# Reworking a two-helix minibinder against a Devosia DUF952 domain protein

Target, DUF952 domain-containing protein from Devosia: MVYKIVSPGVWRLAQSSTAVPPMPVDQADGFIHLSTARQLNETLALHFAGRSEVVLLAVITSQIAGDLKWETSRGGDLFPHLYGVLPSQAIAWHQQIAVAVDGTCALPERVR

Starting binder, an 89-residue minibinder: GRSGRGLSRADRRIDRRFERKRERPREKFRRAGKRLYRRIKRKARREGVTSEDEQRKLKLEYMREKLKLYRRYRRDMRRIDREEARARQ

Backbone model:
């Protein structure tokens, strides 16, 4: 599994579409930013602190494997970047979560 | 666990060779996507887009154009996939 964090509006549009629309940062950078389970807390803290409603998407890695590129990013770690379109059918599950103003978040137990 | 046979030194060399070949289509896709985003943003500013309906229409236009870019990119990637398969024989 890799993970995507989207706005509720993006998720609503994804449910009536064949693809999950990219977030503004994805549009600006030209690829879709994804996270591993271990990378989620830092991503949420850095970019989503104080967001009372975001949607966590669990992405089936095998459904996007041909378009994944693992690239060095912040801190020198490898991050999954999707050079392509994220199919709505690649979403195994979704869950609305809240990110505290200090950036902390209680992730679902099924995130691994 | 891992499936199938492990990778040999020759397989790892082929992996690196074809990873390098994939860099150009990826960069073209990324750059074209960024140009598309900038074009959509300029259109929104020029037309004074503020309503939810107008914003939705621009998002859909972006997605239609992004899918065209994706199809071109996938064509290139499928060609490289075929070349890699031949090299592993």
């Amino acid at each position: 599994m890799v993970y995507k964090i989207v706005s509720p509006g993006v998720w609503r549009l994804a449910q009536s579409s064949t693809a999950v629309p990219p977030m503004p940062v994805d549009q600006a950078d030209g690829f879709i930013h994804l996270s591993t389970a271990r990378q989620l807390n830092e991503t949420l803290a850095l970019h989503f602190a104080g967001r009372s409603e975001v949607v966590l998407l669990a992405v089936i890695t095998s459904q996007i494997a041909g378009d994944l590129k693992w690239e060095t990013s912040r801190g020198g770690d490898l991050f999954p970047h999707l050079y392509g379109v994220l199919p709505s059918q690649a979403i195994a599950w979704h869950q609305q979560i809240a990110v505290a103003v200090d950036g902390t978040c209680a992730l679902p137990e099924r995130v691994r | 666990g891992r499936s199938g046979r492990g990778l040999s030194r020759a397989d790892r060399r082929i992996d690196r060779r074809f990873e390098r070949k994939r860099e150009r289509p990826r960069e073209k896709f990324r750059r074209a996507g960024k140009r598309l985003y900038r074009r959509i943003k300029r259109k929104a500013r020029r037309e004074g887009v503020t309503s939810e309906d107008e914003q939705r229409k621009l998002k859909l236009e972006y997605m239609r154009e992004k899918l065209k870019l994706y199809r071109r990119y996938r064509r290139d990637m499928r060609r490289i996939d075929r070349e890699e398969a031949r090299a592993r024989q």

## The site and the starting interface

No binding was measured for this review: both the structures and the effects described came out of a structure prediction model.

The binder laid two helices across a surface built mostly from target loops. Helix 1 brought R26, F29, R30, K34 and Y37. F29 packed against the target's Y83 and G84, R30 lay over G30, F31 and Y83, K34 sat against D29, and Y37 covered Q27 and A28. R26 packed on K69 and Y83, although it and K69 carry like charges.

Helix 2 supplied Y62 and M63, which sat against the proline pair P21 and P22 (Y62 also touched Q27), and L67, which met V85. Further along, three binder residues gathered around the target's D67. Y70 hydrogen-bonded to it while packing on G84 and V85, Y73 hydrogen-bonded to it and to the backbone of Y83, and R74 formed a salt bridge with it.

## G33A, Y62W and Y73N

The computed annotation for the mutant carrying G33A, Y62W and Y73N read: probably a much worse binder. The incumbent, still the starting design, was kept.

G33, on helix 1, had made only slight contact with the target's Q27. On helix 2, Y62 had packed on P22 and Q27, and Y73 had held D67 and the backbone of Y83. The model could not place the mutant reliably, so no new contacts can be read. Tryptophan is bulkier than tyrosine and may have fitted poorly against P22, but the three substitutions were not separated.

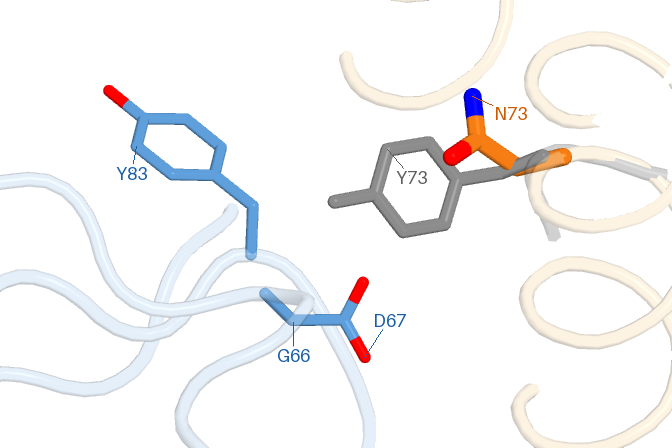
Y73N in close-up, with the old side chain in gray, the new one in orange and the target's G66, D67 and Y83 in blue. In every panel, a dashed line is a polar contact in that particular model; a bond that most other predictions lack is treated as absent in the text.

## K34E and M63V

The complex between the target and the K34E, M63V mutant was predicted to bind far less tightly than the incumbent, which stayed in place.

K34, on helix 1, had sat against the target's D29, a natural partner for a positive charge. M63, on helix 2, had covered P21 and P22. The mutant's pose was too uncertain to show what replaced those contacts. Glutamate would set a negative charge near D29, so repulsion probably contributed. Valine is also shorter than methionine, and its share of the loss is unknown.

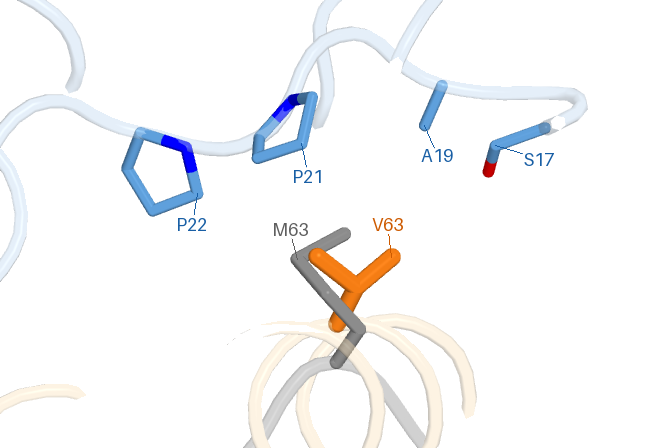
M63V in close-up, with the target's S17, A19, P21 and P22.

## D15R, K66L and L67F

Together, D15R, K66L and L67F appeared strongly detrimental to binding in the model. The incumbent did not change.

This time the pose was readable. Residue 15, on helix 1, had no steady target contact before or after. On helix 2, K66 had only grazed G30, while L66 packed on P22. F67 kept its predecessor's contact with V85 and added A19. Nearby, Y73 gained packing on D67 as Y70 lost it. Most of this looks like gain, so the contacts do not account for the size of the drop. Phenylalanine's extra bulk may have disturbed the fit around V85.

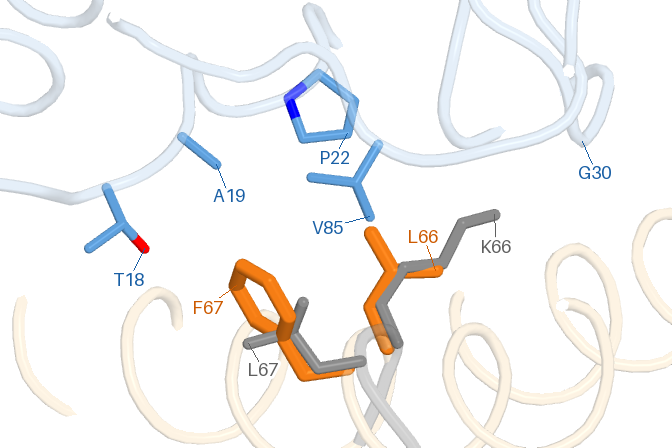
L67F and K66L in close-up, with the target's T18, A19, P22, G30 and V85.

## Y37H, Y62L and Y70L

Where Y37H, Y62L and Y70L were made, the binder's predicted affinity slipped a long way, and the incumbent was retained.

All three substitutions removed a tyrosine. Y37 had packed on the target's Q27 and A28, Y62 on P22 and Q27, and Y70 on D67, G84 and V85 with a hydrogen bond to D67. No dependable pose emerged for the mutant. Leucine at 70 is greasy enough to sit near V85 but cannot hydrogen-bond to D67 through its side chain, which is a likely part of the cost. The changes at 37 and 62 may have added to it.

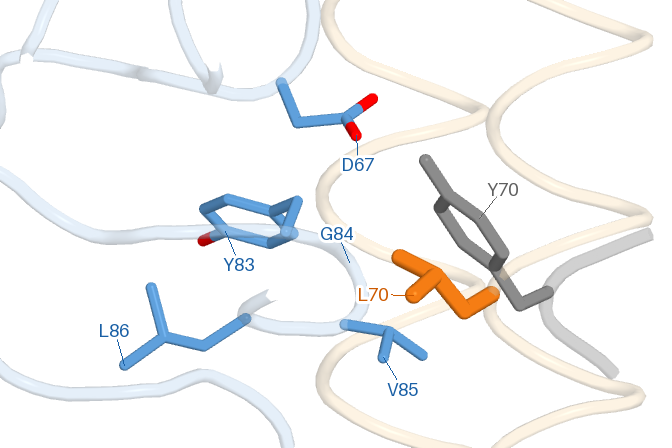
Y70L in close-up, laid onto the earlier design's pose, with the target's D67, Y83, G84, V85 and L86.

## F29Y and Y73H

After F29Y and Y73H, the binder was predicted to hold on to the target more tightly than the incumbent did. This mutant became the new incumbent, so both substitutions were carried forward.

On helix 1, Y29 packed on the target's Y83 and G84 just as F29 had. On helix 2, H73 gave up both of Y73's hydrogen bonds, to D67 and to the backbone of Y83, and kept only a light touch on Y83. The listed contacts therefore do not explain the gain. They do suggest that Y73's bonds were dispensable in this setting, perhaps because Y70 and R74 still engaged D67.

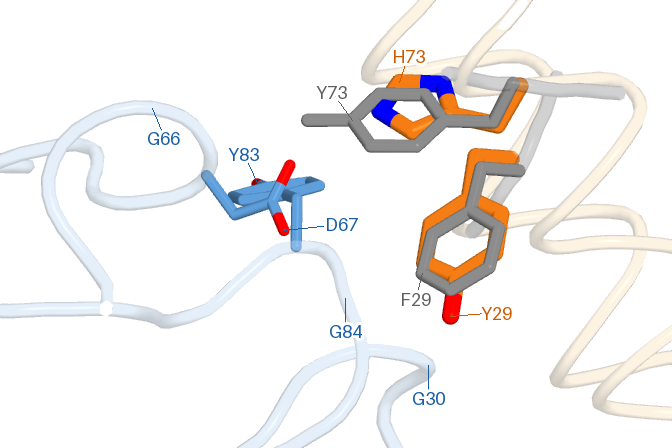
F29Y and Y73H in close-up, with the target's G30, G66, D67, Y83 and G84.

## M63A and Y70P

For M63A with Y70P, the model's verdict was: probably a much worse binder. The F29Y, Y73H design remained the incumbent.

Both positions lie on helix 2. M63 had packed on the target's P22, and Y70 had combined its hydrogen bond to D67 with packing on D67, G84 and V85. The mutant could not be placed with confidence. Proline disrupts helices when set inside them, so Y70P probably damaged the scaffold as well as removing the tyrosine. Alanine's shorter side chain would also cover less of P22.

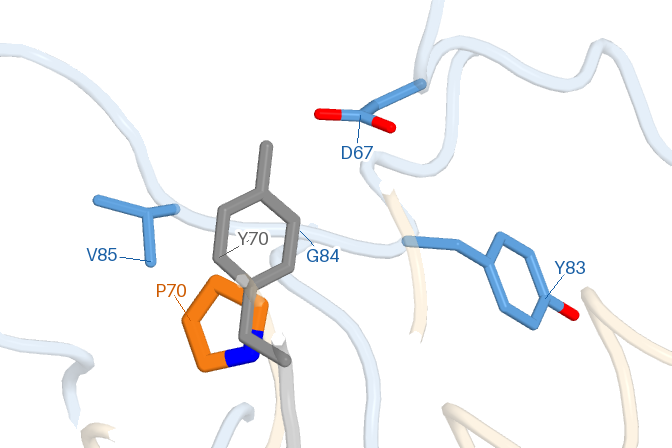
Y70P in close-up, laid onto the earlier design's pose, with the target's D67, Y83, G84 and V85.

## R30H and K34L

The complex between the target and the R30H, K34L mutant was expected to bind far less tightly than the incumbent, which was left as it was.

Both changes were on helix 1, and both new side chains found contacts. H30 kept the packing on the target's G30, F31 and Y83 and added a hydrogen bond to the backbone of D29. L34 packed on D29 and G30. Elsewhere, the binder's E19 lost a salt bridge with K69, and R26 lost its packing on Y83. Leucine has no charge to offer D29, which may be why touching the same residue was not enough.

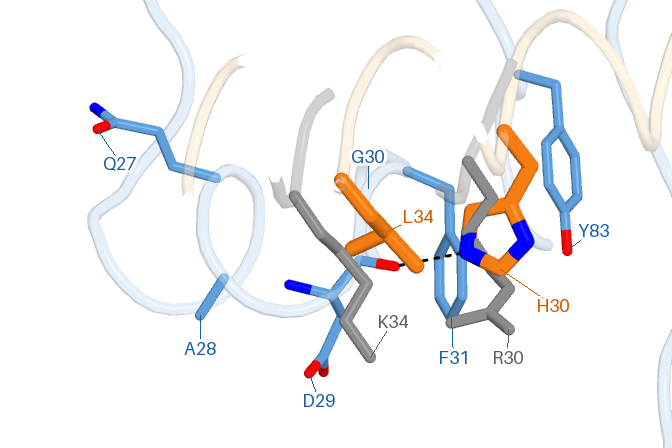
R30H and K34L in close-up, with the target's Q27, A28, D29, G30, F31 and Y83.

## E19F, R26M and H73L

E19F, R26M and H73L appeared strongly detrimental to binding by the model's estimate. The incumbent held.

On helix 1, E19 had formed a salt bridge with the target's K69, and R26 had packed on K69 and Y83 despite the like charge. H73, on helix 2, had only brushed Y83. The new pose was unreliable. Phenylalanine at 19 replaces a charge that suited K69 with a greasy ring, a plausible but unproven cost. Removing R26's awkward charge brought no visible rescue.

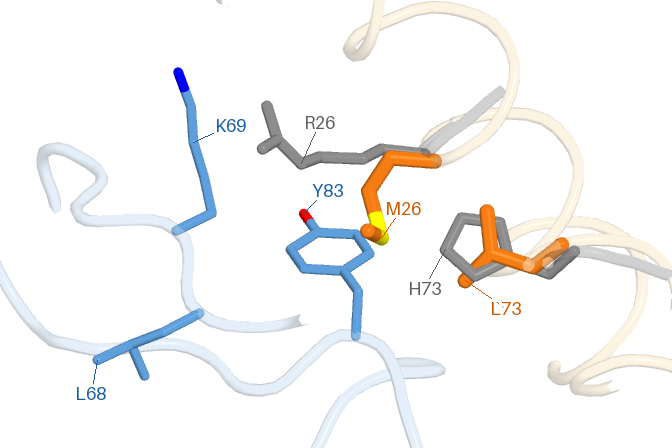
R26M and H73L in close-up, laid onto the earlier design's pose, with the target's L68, K69 and Y83.

## G33H, K59V and K66L

Where G33H, K59V and K66L were made, the binder's predicted affinity climbed. The mutant became the incumbent, and all three substitutions were carried forward alongside Y29 and H73.

Each new side chain found work. On helix 1, H33 packed on the target's P22 and G30 and hydrogen-bonded to the backbone of G30, where glycine had barely reached Q27. On helix 2, V59 packed on L13, which K59 had not steadily touched, and L66 packed on P22 and V85. K34 also gained packing on G30, and R56 on L13. Against that, E19 lost its salt bridge with K69 and Y37 its packing on A28. The likeliest reason for the gain is added nonpolar contact, though the three changes were not tested apart.

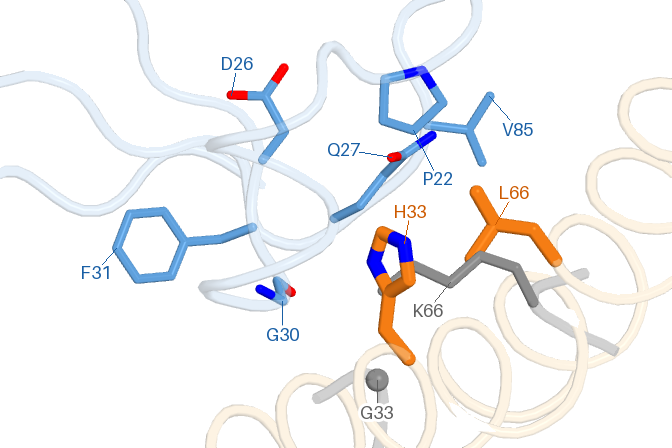
G33H and K66L in close-up, with the target's P22, D26, Q27, G30, F31 and V85.

## L60R and Y70H

After L60R and Y70H, the binder was predicted to hold on to the target far more loosely than the incumbent did. The incumbent stayed.

Both residues sit on helix 2. L60 had no steady target contact, while Y70 hydrogen-bonded to the target's D67 and packed on D67, G84 and V85. With no trustworthy pose, the new contacts are unknown. Histidine is smaller than tyrosine and may not have filled the same role. Arginine at 60 could have harmed the binder itself, but that was not shown.

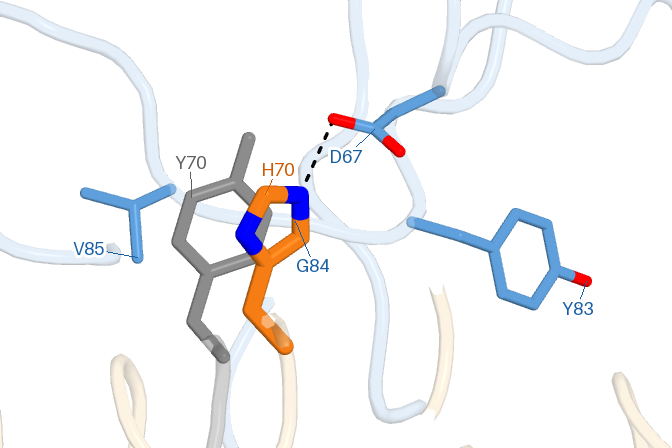
Y70H in close-up, with the target's D67, Y83, G84 and V85.

## Q55I, L60R and Y70H

The model's annotation for Q55I, L60R and Y70H read: probably a much worse binder. Nothing was carried forward.

This was the preceding pair with one more helix 2 substitution. Q55 had made no steady contact with the target, so Q55I had no interface role to improve, and it did not rescue the pair. The pose was again unreliable. The loss of Y70's combined bond to D67 and packing on G84 and V85 remains a reasonable suspect, with L60R still entangled in the result.

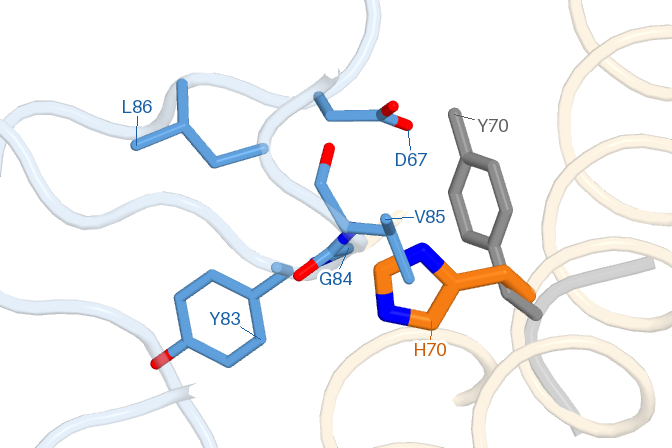
Y70H in close-up, laid onto the earlier design's pose, with the target's D67, Y83, G84, V85 and L86.

## R26Q and Y70L

The complex between the target and the R26Q, Y70L mutant was modelled as binding far less tightly than the incumbent, so the incumbent was kept.

R26, on helix 1, had packed on the target's K69 and Y83. Glutamine removes the like charge near K69 but is also a shorter side chain. On helix 2, leucine again replaced Y70 and its hydrogen bond to D67. The mutant had no dependable pose. Losing that polar contact probably hurt, whatever relief R26Q might have given.

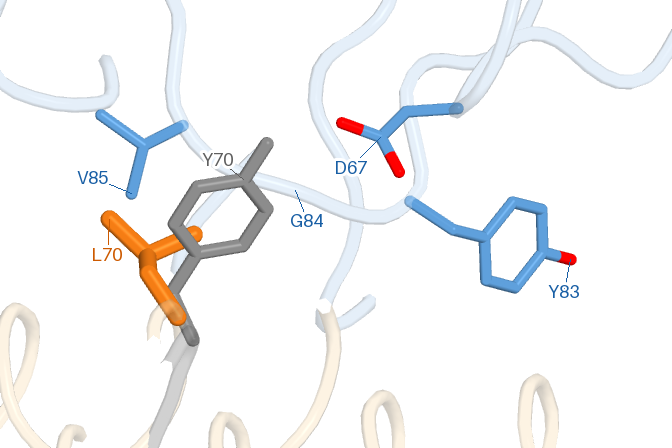
Y70L in close-up, laid onto the earlier design's pose, with the target's D67, Y83, G84 and V85.

## Y29I and V59L

Y29I and V59L together appeared strongly detrimental to binding, again as a prediction. The incumbent was unchanged.

The pose was clear. On helix 2, L59 kept V59's packing on the target's L13 and added P21. On helix 1, I29 was reduced to a faint contact with Y83 and lost G84. E19 regained its salt bridge with K69, Y37 packed on A28 and Y70 on Y83, but H33 lost P22 and K34 lost G30. The probable weak point is position 29, where isoleucine lacks the flat aromatic ring that both earlier residues had offered.

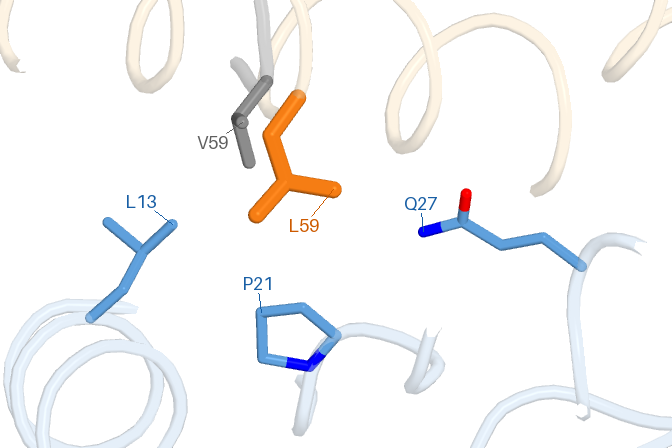
V59L in close-up, with the target's L13, P21 and Q27.

## G1S, Y70H and D76A

Where G1S, Y70H and D76A were made, the binder's predicted affinity slipped, plainly but not drastically. The incumbent stayed.

Neither G1, in a loop, nor D76, on helix 2, touched the target steadily before or after substitution. H70 kept the packing on the target's G84 and V85 and hydrogen-bonded to the backbone of V85, but it lost the bond to D67. R74 gained packing on D67. Since only position 70 changed its own contacts, the lost bond to D67 is the likeliest cause.

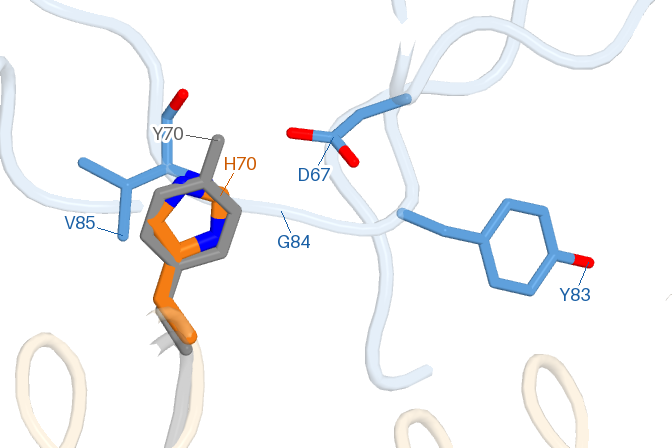
Y70H in close-up, with the target's D67, Y83, G84 and V85.

## Y29F and Y70F

After Y29F and Y70F, the binder was predicted to hold on far more loosely than the incumbent did, and neither substitution was kept.

Each change removed only a hydroxyl group. Y29, on helix 1, had packed on the target's Y83 and G84. Y70, on helix 2, had paired its packing with the hydrogen bond to D67. No reliable pose was available. Phenylalanine keeps the ring at 70 but cannot make that bond, so the hydroxyl there probably matters. Y29F restored the starting residue, yet its effect in this newer background was not isolated.

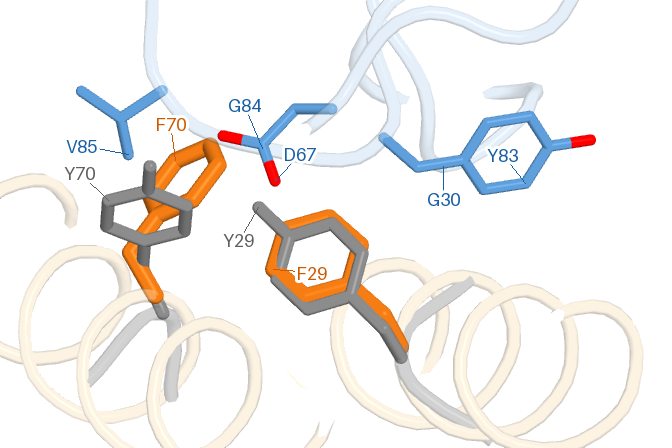
Y70F and Y29F in close-up, laid onto the earlier design's pose, with the target's G30, D67, Y83, G84 and V85.

## L67S, Y70K and R74Y

The model annotated L67S, Y70K and R74Y as probably a much worse binder. The incumbent remained.

All three lie on helix 2. L67 had packed on the target's V85, Y70 had served D67, G84 and V85, and R74 had formed a salt bridge with D67. The mutant could not be placed reliably. Serine is small and polar where V85 favors a greasy partner, and tyrosine at 74 gives up a positive charge facing D67. Lysine at 70 offered a charge in return, but evidently not enough to compensate.

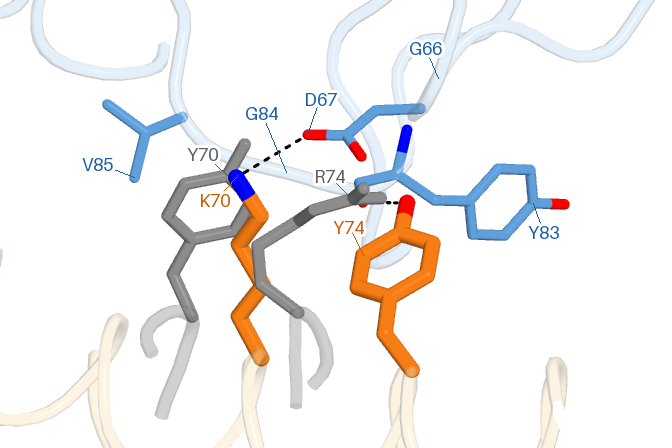
Y70K and R74Y in close-up, with the target's G66, D67, Y83, G84 and V85.

## Y37V and Y70H

The complex between the target and the Y37V, Y70H mutant was predicted to bind far less tightly than the incumbent, which was not replaced.

On helix 1, Y37 had packed on the target's Q27, and valine offers a much smaller surface. On helix 2, Y70 had held D67 and packed on G84 and V85. The pose was uncertain, so the loss cannot be divided between the two. Both substitutions shrank an aromatic side chain, a likely common weakness.

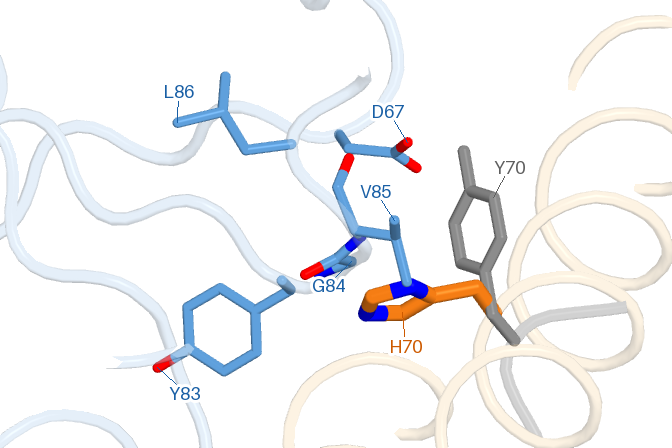
Y70H in close-up, laid onto the earlier design's pose, with the target's D67, Y83, G84, V85 and L86.

## The best design

The overall best was the mutant that combined F29Y, Y73H, G33H, K59V and K66L, predicted to be a far better binder than the starting design.

Final binder: GRSGRGLSRADRRIDRRFERKRERPREKYRRAHKRLYRRIKRKARREGVTSEDEQRKLVLEYMRELLKLYRRHRRDMRRIDREEARARQ

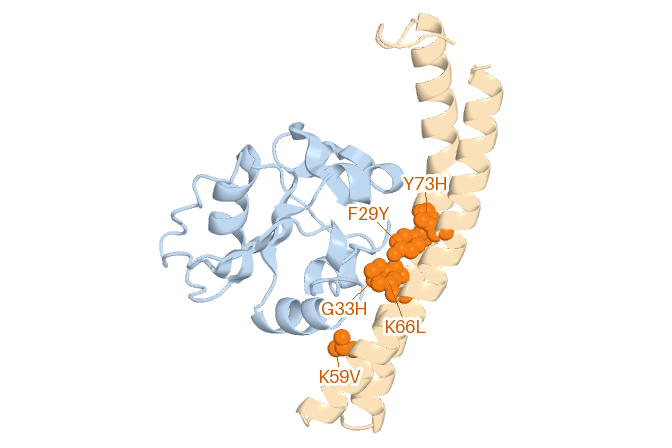
The whole final complex, with the target in pale blue, the binder in pale orange and the side chains that differ from the start as orange spheres.

## What this target wants from a binder

The predictions favor a tyrosine at 70 above all. Leucine, histidine, phenylalanine, lysine and proline all appeared there in weaker mutants, always alongside other changes. The shared lesson is to pair a ring over G84 and V85 with a hydrogen bond to D67. R74 complements it with a positive charge, though its replacement was tried only in company.

On helix 1, position 29 favors an aromatic ring against Y83 and G84: tyrosine served the best design, and isoleucine lost contact. Lysine at 34 suits D29, and neither glutamate nor leucine accompanied a gain. H33 reaches P22 and G30 well. R26, R30 and Y37 are best left alone until tested singly.

On helix 2, the prolines and V85 favor nonpolar or aromatic cover from Y62, M63, L66 and L67. K66L appeared in both a losing and a winning combination, so its value depends on its neighbors or is masked by them. V59 reaches L13, and the larger leucine added contact there without an overall gain. Position 73 tolerated histidine despite the lost hydrogen bonds, so not every polar contact with D67 carries equal weight.

The predictions advise against negative charge near D29, proline within helix 2, and small or polar replacements facing V85. L60R is also a risk, having appeared only in weaker mutants despite L60 having no steady target contact. The most useful next step would be single substitutions at 34, 60, 67 and 70, to separate effects that are still entangled here.